Designing a nanobody against a bacterial dodecin domain

The site on this bacterial dodecin domain-containing protein poses a mixed chemical problem. A binder has to satisfy the backbone of an exposed strand, fit against a neighboring helix, and accommodate a sheet where acidic and basic side chains sit among hydrophobic ones. All structures and binding outcomes here are computational estimates, and none has been measured.

Target sequence: MTLLKSIEVVAESDQSWEDAARRGIRIASQTIRNIRSMSVTDFEAVVDGDEIRLFRVHAKIAFAREPMDDGVAR

Starting nanobody: QVQLVETGGGLVQAGGSLRLSCAASGRGAGTYTIAWFRQAPGTEREFVALIRYEGSTTYADSVKGRFVISRDNDKNMAYLQMNSLKSEDTAIYYCGAGYVIIKYGGGINDGGFYWGQGTQVTVSS

A model of the two together, with the target as the first chain:
Amino acid sequence: MTLLKSIEVVAESDQSWEDAARRGIRIASQTIRNIRSMSVTDFEAVVDGDEIRLFRVHAKIAFAREPMDDGVAR
Amino acid sequence: QVQLVETGGGLVQAGGSLRLSCAASGRGAGTYTIAWFRQAPGTEREFVALIRYEGSTTYADSVKGRFVISRDNDKNMAYLQMNSLKSEDTAIYYCGAGYVIIKYGGGINDGGFYWGQGTQVTVSS
């Protein structure tokens, strides 16, 4: 039986919302295995001097954990 | 490459105050989230506070109401004002900078920050 869990990330980029989201996934994958999806809950842009200075996403990343029948996952 | 230097640590009596400074330098340092983490002997490094480029902040529950983080974007500086210090606040305080924050297990973790070498804060009773 696969358990789905989620974490929240806030990821930023000076290039785009897409790059921010990709960075969020790349960084999360360094410590979390079996990432299945990302649900972006908010897009933000920090504006300075008529230009977007920073793109920010708030997201939930869903991942699968090993079943509990083989012991506590680590 | 981004470099971070913490200053302002020292010895202080319980109930006293200290102000830590974090100087960030290097290409691209100006828009990073700046965060403080701390680590006492025999414990894991724990989140203290962060401040985003536009000034929004997040604090650990253990310091909320006592610590204030701020930043000066023109100087690439961030500050941690620590008031009402307790012996439990004794730790090495690290300043970090980066673009990704992960909320997991009730805690806040960085995602690949650049880190300074740390500054010691010791609170005597």

Numbering is sequential along each chain and follows no antibody scheme. In the starting model, the binder's CDR3 runs along the target strand, with Tyr99, Ile101 and Lys103 making backbone hydrogen bonds to target Glu12, Val10 and Glu8. CDR1 and CDR2 reach across the sheet. Each variant changes binder residues and is compared with the baseline, the best design so far, which is initially the starting nanobody.

Variant 1. Gly111 to Pro, in CDR3, is predicted to be neutral, and the baseline stays. Glycine only grazes Ile27 on the target helix, whereas proline rests against it. The loop apparently accepts the rigid ring, but the extra contact brings no evident gain.

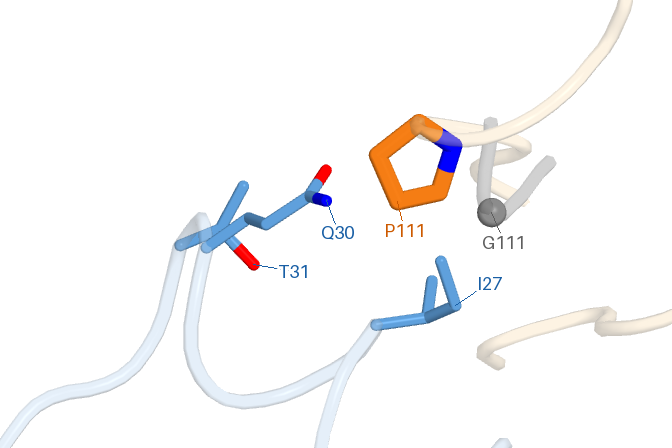
Gly111 to Pro beside target Ile27, Gln30 and Thr31, with the old side chain gray, the new one orange and target residues blue. Throughout, dashed lines are the polar contacts of just the one model drawn; the discussion ignores those that don't recur across predictions.

Variant 2. With Tyr53 to Val, Gly98 to Asn and Ile101 to Asp, computed binding goes down sharply. No reliable bound arrangement emerges. The baseline's Tyr53, in CDR2, lies against target Val46 and Arg53 and hydrogen-bonds to target Asp48 and Arg53, bonds that a valine side chain cannot make. Aspartate also brings negative charge to an acidic strand, while Gly98 has no consistent contact to lose. The three effects cannot be separated.

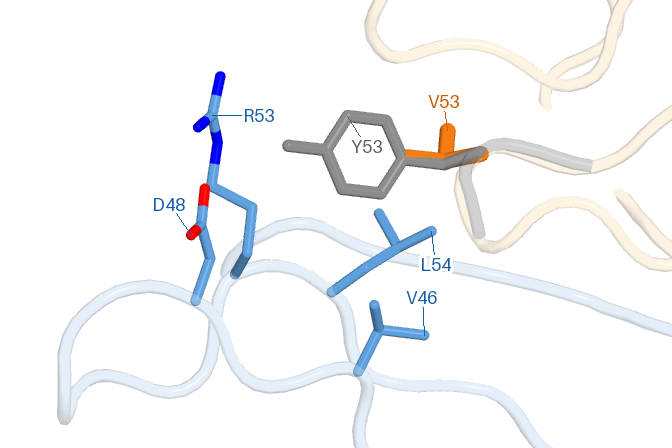
Tyr53 to Val, overlaid on the baseline pose, near target Val46, Asp48, Arg53 and Leu54.

Variant 3. Ile101 to Trp is computed to be unfavorable. The backbone bond to target Val10 survives, the indole adds contacts with target Val10 and Glu12, and binder Lys103 gains a salt bridge to target Glu8. These additions do not explain the decline, though tryptophan may suit the loop's strand conformation less well.

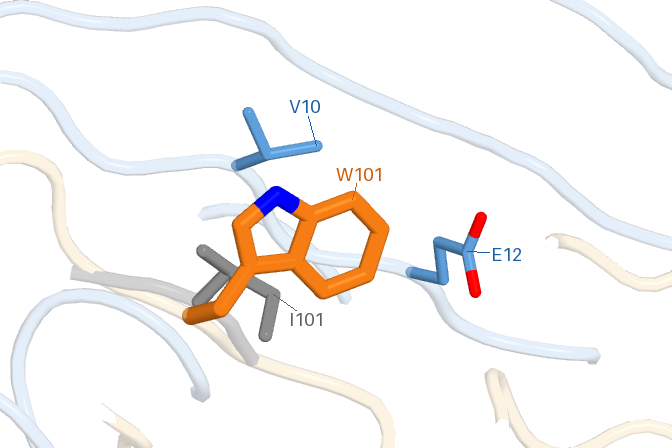
Ile101 to Trp with target Val10 and Glu12.

Variant 4. Val100 to Asn, in CDR3, is predicted to be strongly deleterious. Valine nestles between strand and helix, against target Ala11, Arg23, Gly24 and Ile27, whereas asparagine only brushes that region. The likely reason is that this largely nonpolar hollow offers an amide little in exchange for the water it must shed.

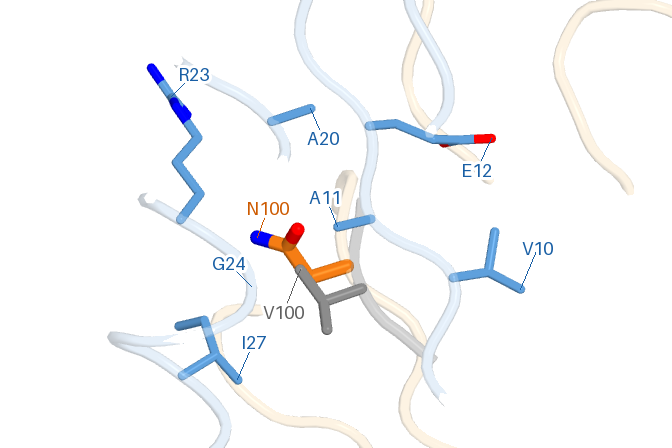
Val100 to Asn among target Ala11, Arg23, Gly24, Ile27 and their neighbors.

Variant 5. Tyr53 to Lys is expected to give a much weaker binder. This change alone leaves the complex without a dependable model. Lysine could in principle pair with target Asp48, but it gives up the ring that covers target Val46 and brings positive charge toward target Arg53. Either could contribute to the loss.

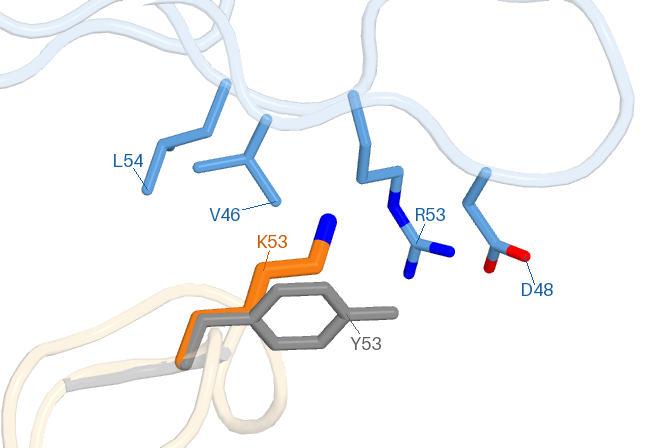
Tyr53 to Lys, superimposed on the baseline pose, with target Val46, Asp48, Arg53 and Leu54.

Variant 6. For Ile101 to Thr, predicted binding is far weaker, and the binder cannot be placed with confidence. Isoleucine's evident contact is only its backbone bond to target Val10, so the contacts leave this unexplained. Threonine keeps the beta branching that favors strands, which suggests that isoleucine's size and hydrophobicity also matter, perhaps in supporting CDR3 itself.

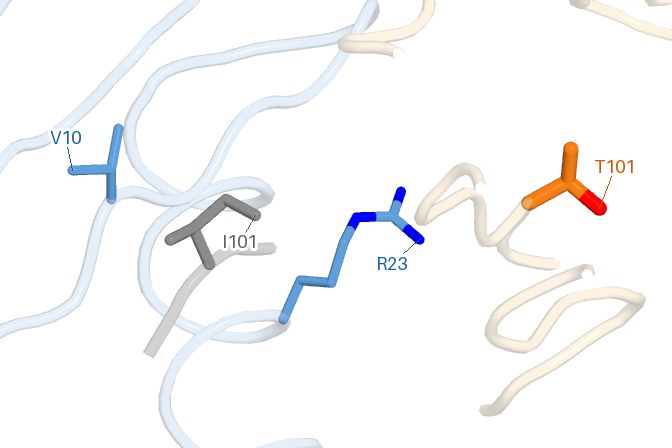
Ile101 to Thr, laid onto the baseline pose, near target Val10 and Arg23.

Variant 7. Tyr99 to Val is computed to be highly unfavorable. Tyrosine lies against target Glu12, Arg23 and Leu54 in addition to making its backbone bond, while valine merely skims target Val10. The binder shifts: its Tyr32 picks up target Glu12, Asp14 and Arg23, but its Tyr53, Glu54 and Val100 each lose a contact. The large ring seems to help position both CDR2 and CDR3.

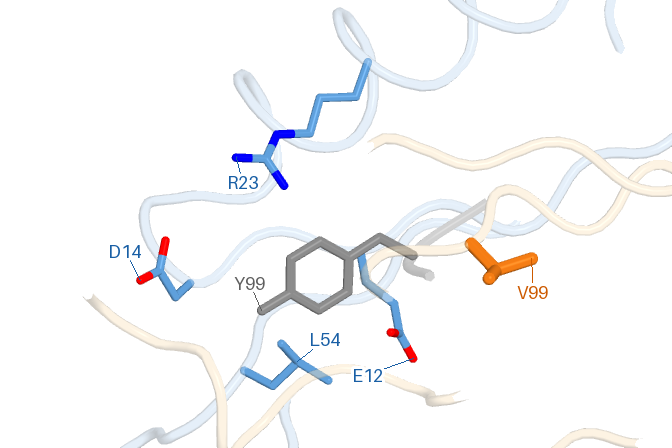
Tyr99 to Val with target Glu12, Asp14, Arg23 and Leu54.

Variant 8. Thr33 to Ser, Tyr99 to Trp and Gly111 to Ser are together predicted to be neutral, so they are not kept. Tryptophan preserves tyrosine's contacts and extends to target Ser13 and Asp14, consistent with a preference for a broad ring here. Ser33, in CDR1, loses threonine's hydrogen bond to target Glu12, and Ser111 only grazes the helix. Gains and losses may cancel.

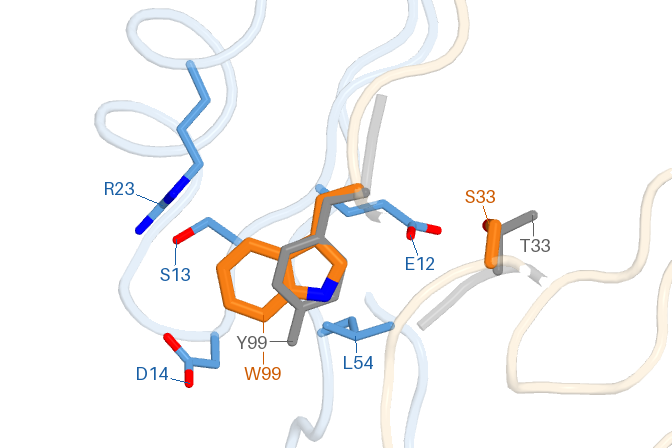
Tyr99 to Trp and Thr33 to Ser near target Glu12, Ser13, Asp14, Arg23 and Leu54.

Variant 9. Under Tyr53 to Leu, Gly98 to Asn and Ile101 to Glu, computed binding goes down steeply. As in variant 2, there is no trustworthy placement. Leucine offers more nonpolar surface than valine but still cannot hydrogen-bond to target Asp48, and glutamate again replaces a sensitive isoleucine with an acid. The share of Asn98 remains unknown.

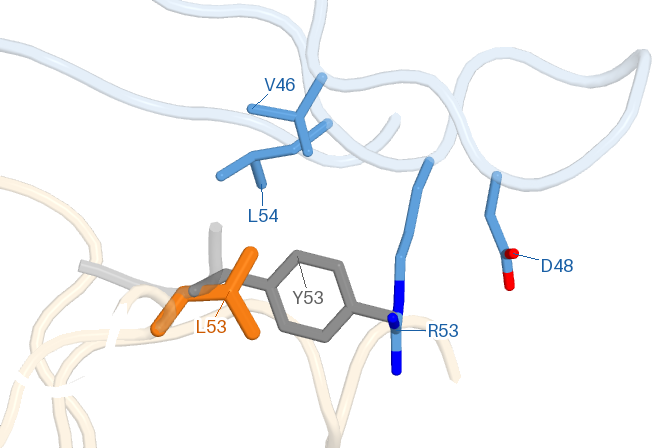
Tyr53 to Leu with target Val46, Asp48, Arg53 and Leu54.

Variant 10. The combination of Thr33 to Val, Ile102 to Arg and Tyr104 to Phe is predicted to be severely deleterious. It yields no convincing complex. In the baseline, Ile102 and Tyr104 rest on target Val9 and Ile7. Putting arginine on that hydrophobic surface is a plausible culprit, although Thr33's bond to target Glu12 and Tyr104's hydroxyl are removed too.

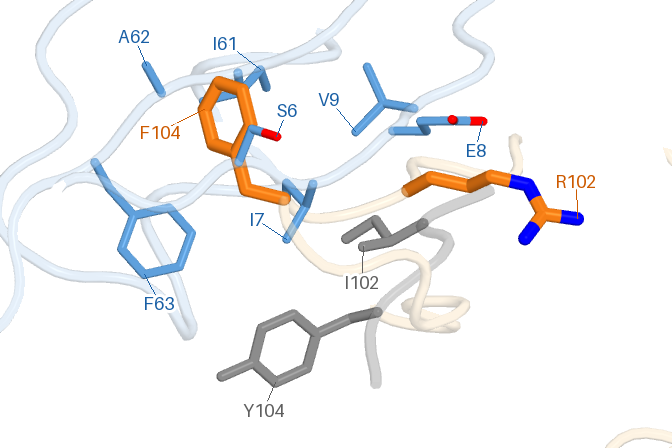
Ile102 to Arg and Tyr104 to Phe, overlaid on the baseline pose, near target Ile7, Glu8, Val9 and Phe63.

Variant 11. Tyr99 to Phe, Ile101 to Arg and Tyr104 to Arg give a design expected to be a far weaker binder. Its position on the target is unresolved. Phenylalanine keeps the ring, but the arginines replace the residues that pair with target Val10 and cover target Ile7. Given the sensitivity of position 101, this says little about phenylalanine itself.

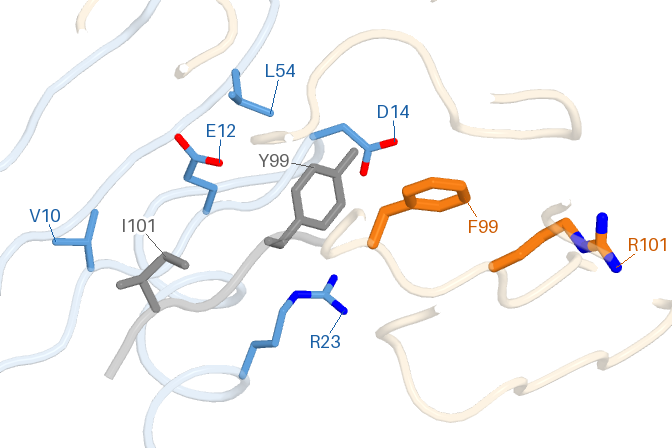
Tyr99 to Phe and Ile101 to Arg, superimposed on the baseline pose, with target Val10, Glu12, Arg23 and Leu54.

Variant 12. With Thr33 to Ala, Tyr53 to Lys and Gly112 to Ala, predicted binding is much weaker, again without a secure model. Ala33 cannot hydrogen-bond to target Glu12, and Gly112 has only a glancing contact with target Ile27 to begin with. Lys53 alone produces a similar outcome, so all we learn is that the alanines do not rescue it.

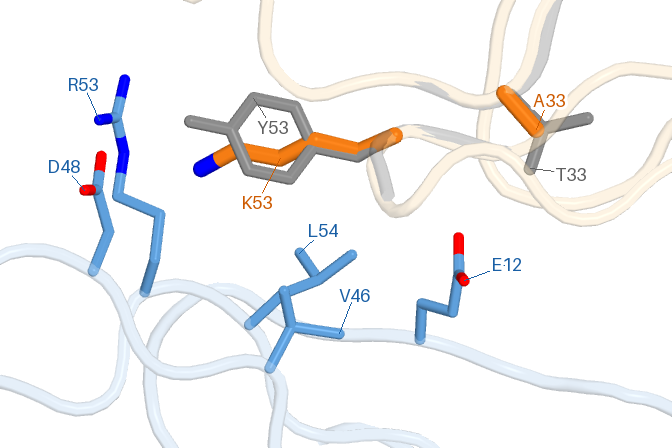
Tyr53 to Lys and Thr33 to Ala, laid onto the baseline pose, near target Glu12, Val46, Asp48 and Arg53.

Variant 13. Tyr99 to Ile, Tyr104 to Asp and Gly112 to Tyr are jointly computed to be very unfavorable. Ile99 loses the backbone bond to target Glu12, Asp104 leaves target Ile7, and Tyr112 gets no more purchase on target Ile27 than glycine does. The binder shifts much as in variant 7, shedding the same contacts elsewhere, which points toward the missing ring at 99.

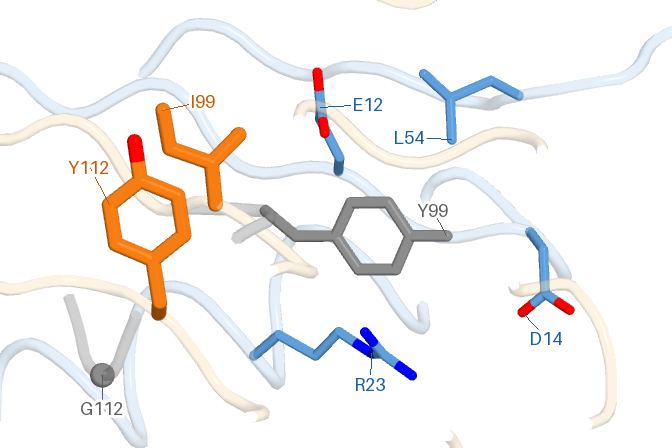
Tyr99 to Ile and Gly112 to Tyr, shown with target Glu12, Asp14, Arg23 and Leu54.

Variant 14. Lys103 to Tyr is predicted to be beneficial and becomes the baseline. Both residues make the backbone bond to target Glu8 and lie against it, so the contacts do not reveal the reason. Tyrosine favors strand conformations and may present a firmer, broader surface. A positive charge is apparently unnecessary opposite this glutamate.

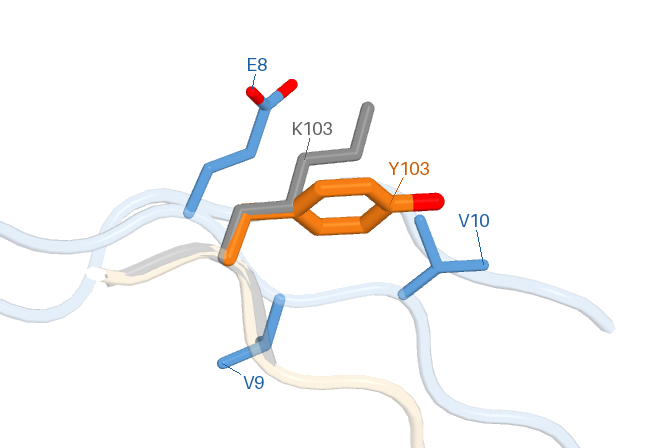
Lys103 to Tyr beside target Glu8, Val9 and Val10.

Variant 15. With Thr33 to Ile, Arg52 to Tyr and Gly111 to Ala, computed binding goes up, and all three join Tyr103 in the baseline. In the preceding model, Arg52 of CDR2 touches target Val10 and forms a salt bridge with target Glu12, but sits close to target Arg56. Tyrosine gives up the bridge and rests on both Val10 and Arg56, plausibly relieving repulsion. Ile33 trades a hydrogen bond to target Glu12 for packing, and Ala111 brushes the helix. Target Leu54 now meets binder Thr31 and Tyr53 instead of Tyr99. No one change can be credited.

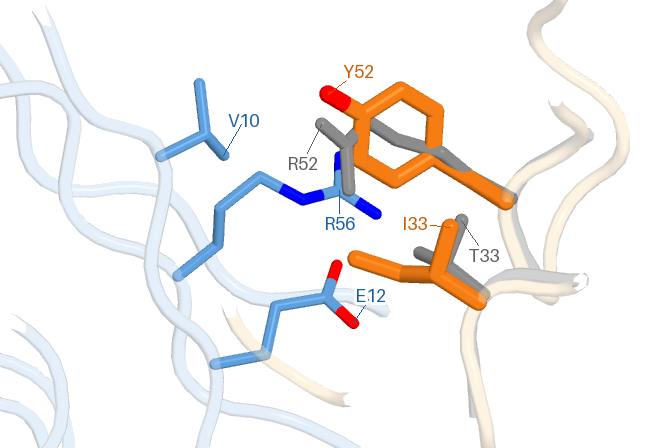
Arg52 to Tyr and Thr33 to Ile with target Val10, Glu12 and Arg56.

Variant 16. Thr31 to Ser, Tyr53 to Trp and Asn109 to Thr are predicted to be neutral overall, and the baseline is retained. Ser31, in CDR1, exchanges packing against target Arg53 and Leu54 for a hydrogen bond to that arginine. Trp53 loses the hydrogen bond to target Asp48 but spreads over target Val46, Asp48 and Arg53. Position 109 gives up a faint contact. An aromatic face at 53 may therefore matter more than the hydroxyl.

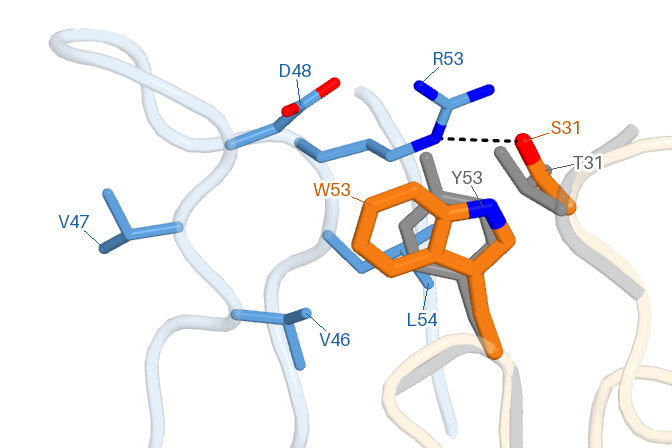
Tyr53 to Trp and Thr31 to Ser near target Val46, Asp48, Arg53 and Leu54.

Variant 17. Thr31 to Lys, Tyr53 to Arg and Tyr103 to Trp are together computed to be strongly unfavorable. Lys31 leaves its packing partners for a salt bridge with target Asp14. Binder Arg53 loses target Val46 and Asp48 and sits near the target's own Arg53, a likely repulsion that echoes the lysine result. Trp103 keeps its backbone bond but leans onto target Val10, while binder Tyr99 and Tyr104 lose contacts. Several effects may add up.

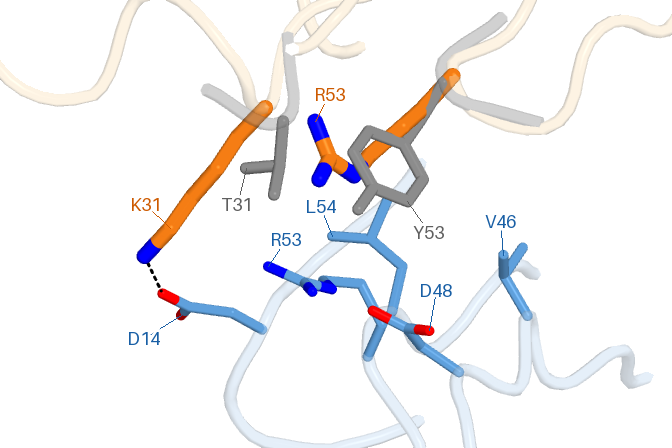
Tyr53 to Arg and Thr31 to Lys with target Asp14, Val46, Asp48, Arg53 and Leu54.

Variant 18. Tyr103 to Leu is expected to give a weaker binder. Leucine keeps both the backbone bond and the packing with target Glu8, but neighboring binder Tyr104 loses its contacts with target Thr31 and Ile32. Tyrosine at 103 may help hold this end of the loop in place, something hydrophobicity alone does not seem to achieve.

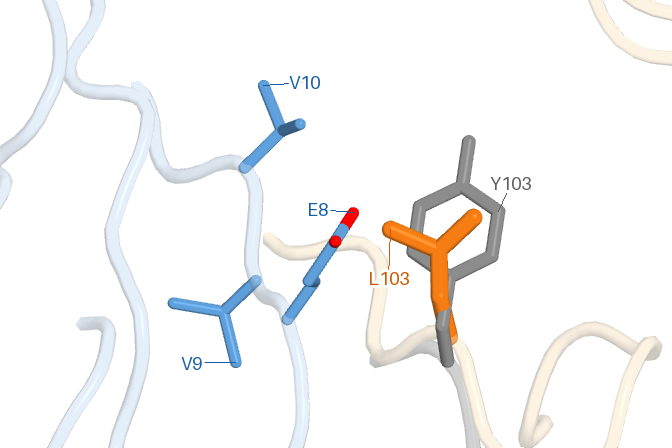
Tyr103 to Leu beside target Glu8, Val9 and Val10.

The best design overall is variant 15, carrying Thr33 to Ile, Arg52 to Tyr, Lys103 to Tyr and Gly111 to Ala. Its interface is confidently modelled, and its predicted binding is far stronger than that of the starting nanobody.

Final nanobody: QVQLVETGGGLVQAGGSLRLSCAASGRGAGTYIIAWFRQAPGTEREFVALIYYEGSTTYADSVKGRFVISRDNDKNMAYLQMNSLKSEDTAIYYCGAGYVIIYYGGGINDAGFYWGQGTQVTVSS

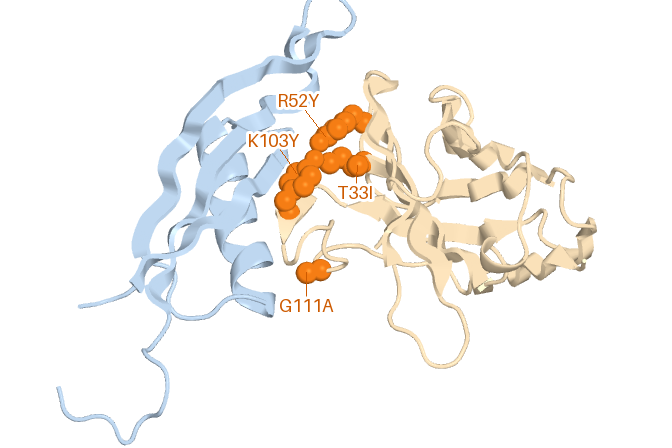
The final complex, with the target pale blue, the binder pale orange and the side chains that differ from the start as orange spheres.

The predictions favor a binder whose CDR3 pairs backbone to backbone with target Glu8, Val10 and Glu12. Along that loop they favor a large aromatic at 99, valine at 100 in the hollow beside the helix, isoleucine at 101 and tyrosine at 103. Binder Ile102 and Tyr104 cover the hydrophobic surface around target Ile7, Val9, Ile27 and Ile32, though neither is tested alone.

Across the sheet, they favor an aromatic at binder 53 over target Val46 and Arg53, with binder Glu54 paired to target Arg56. Binder Tyr52, Ile33 and Ala111 are favored as a set, and position 111 appears tolerant. The changes to avoid are positive charge at 53, a branched aliphatic at 99, a polar residue such as asparagine at 100, and polar or oversized replacements at 101. Although the site is rich in charges, the models mostly favor well-fitted aromatic and nonpolar side chains around an intact backbone pairing.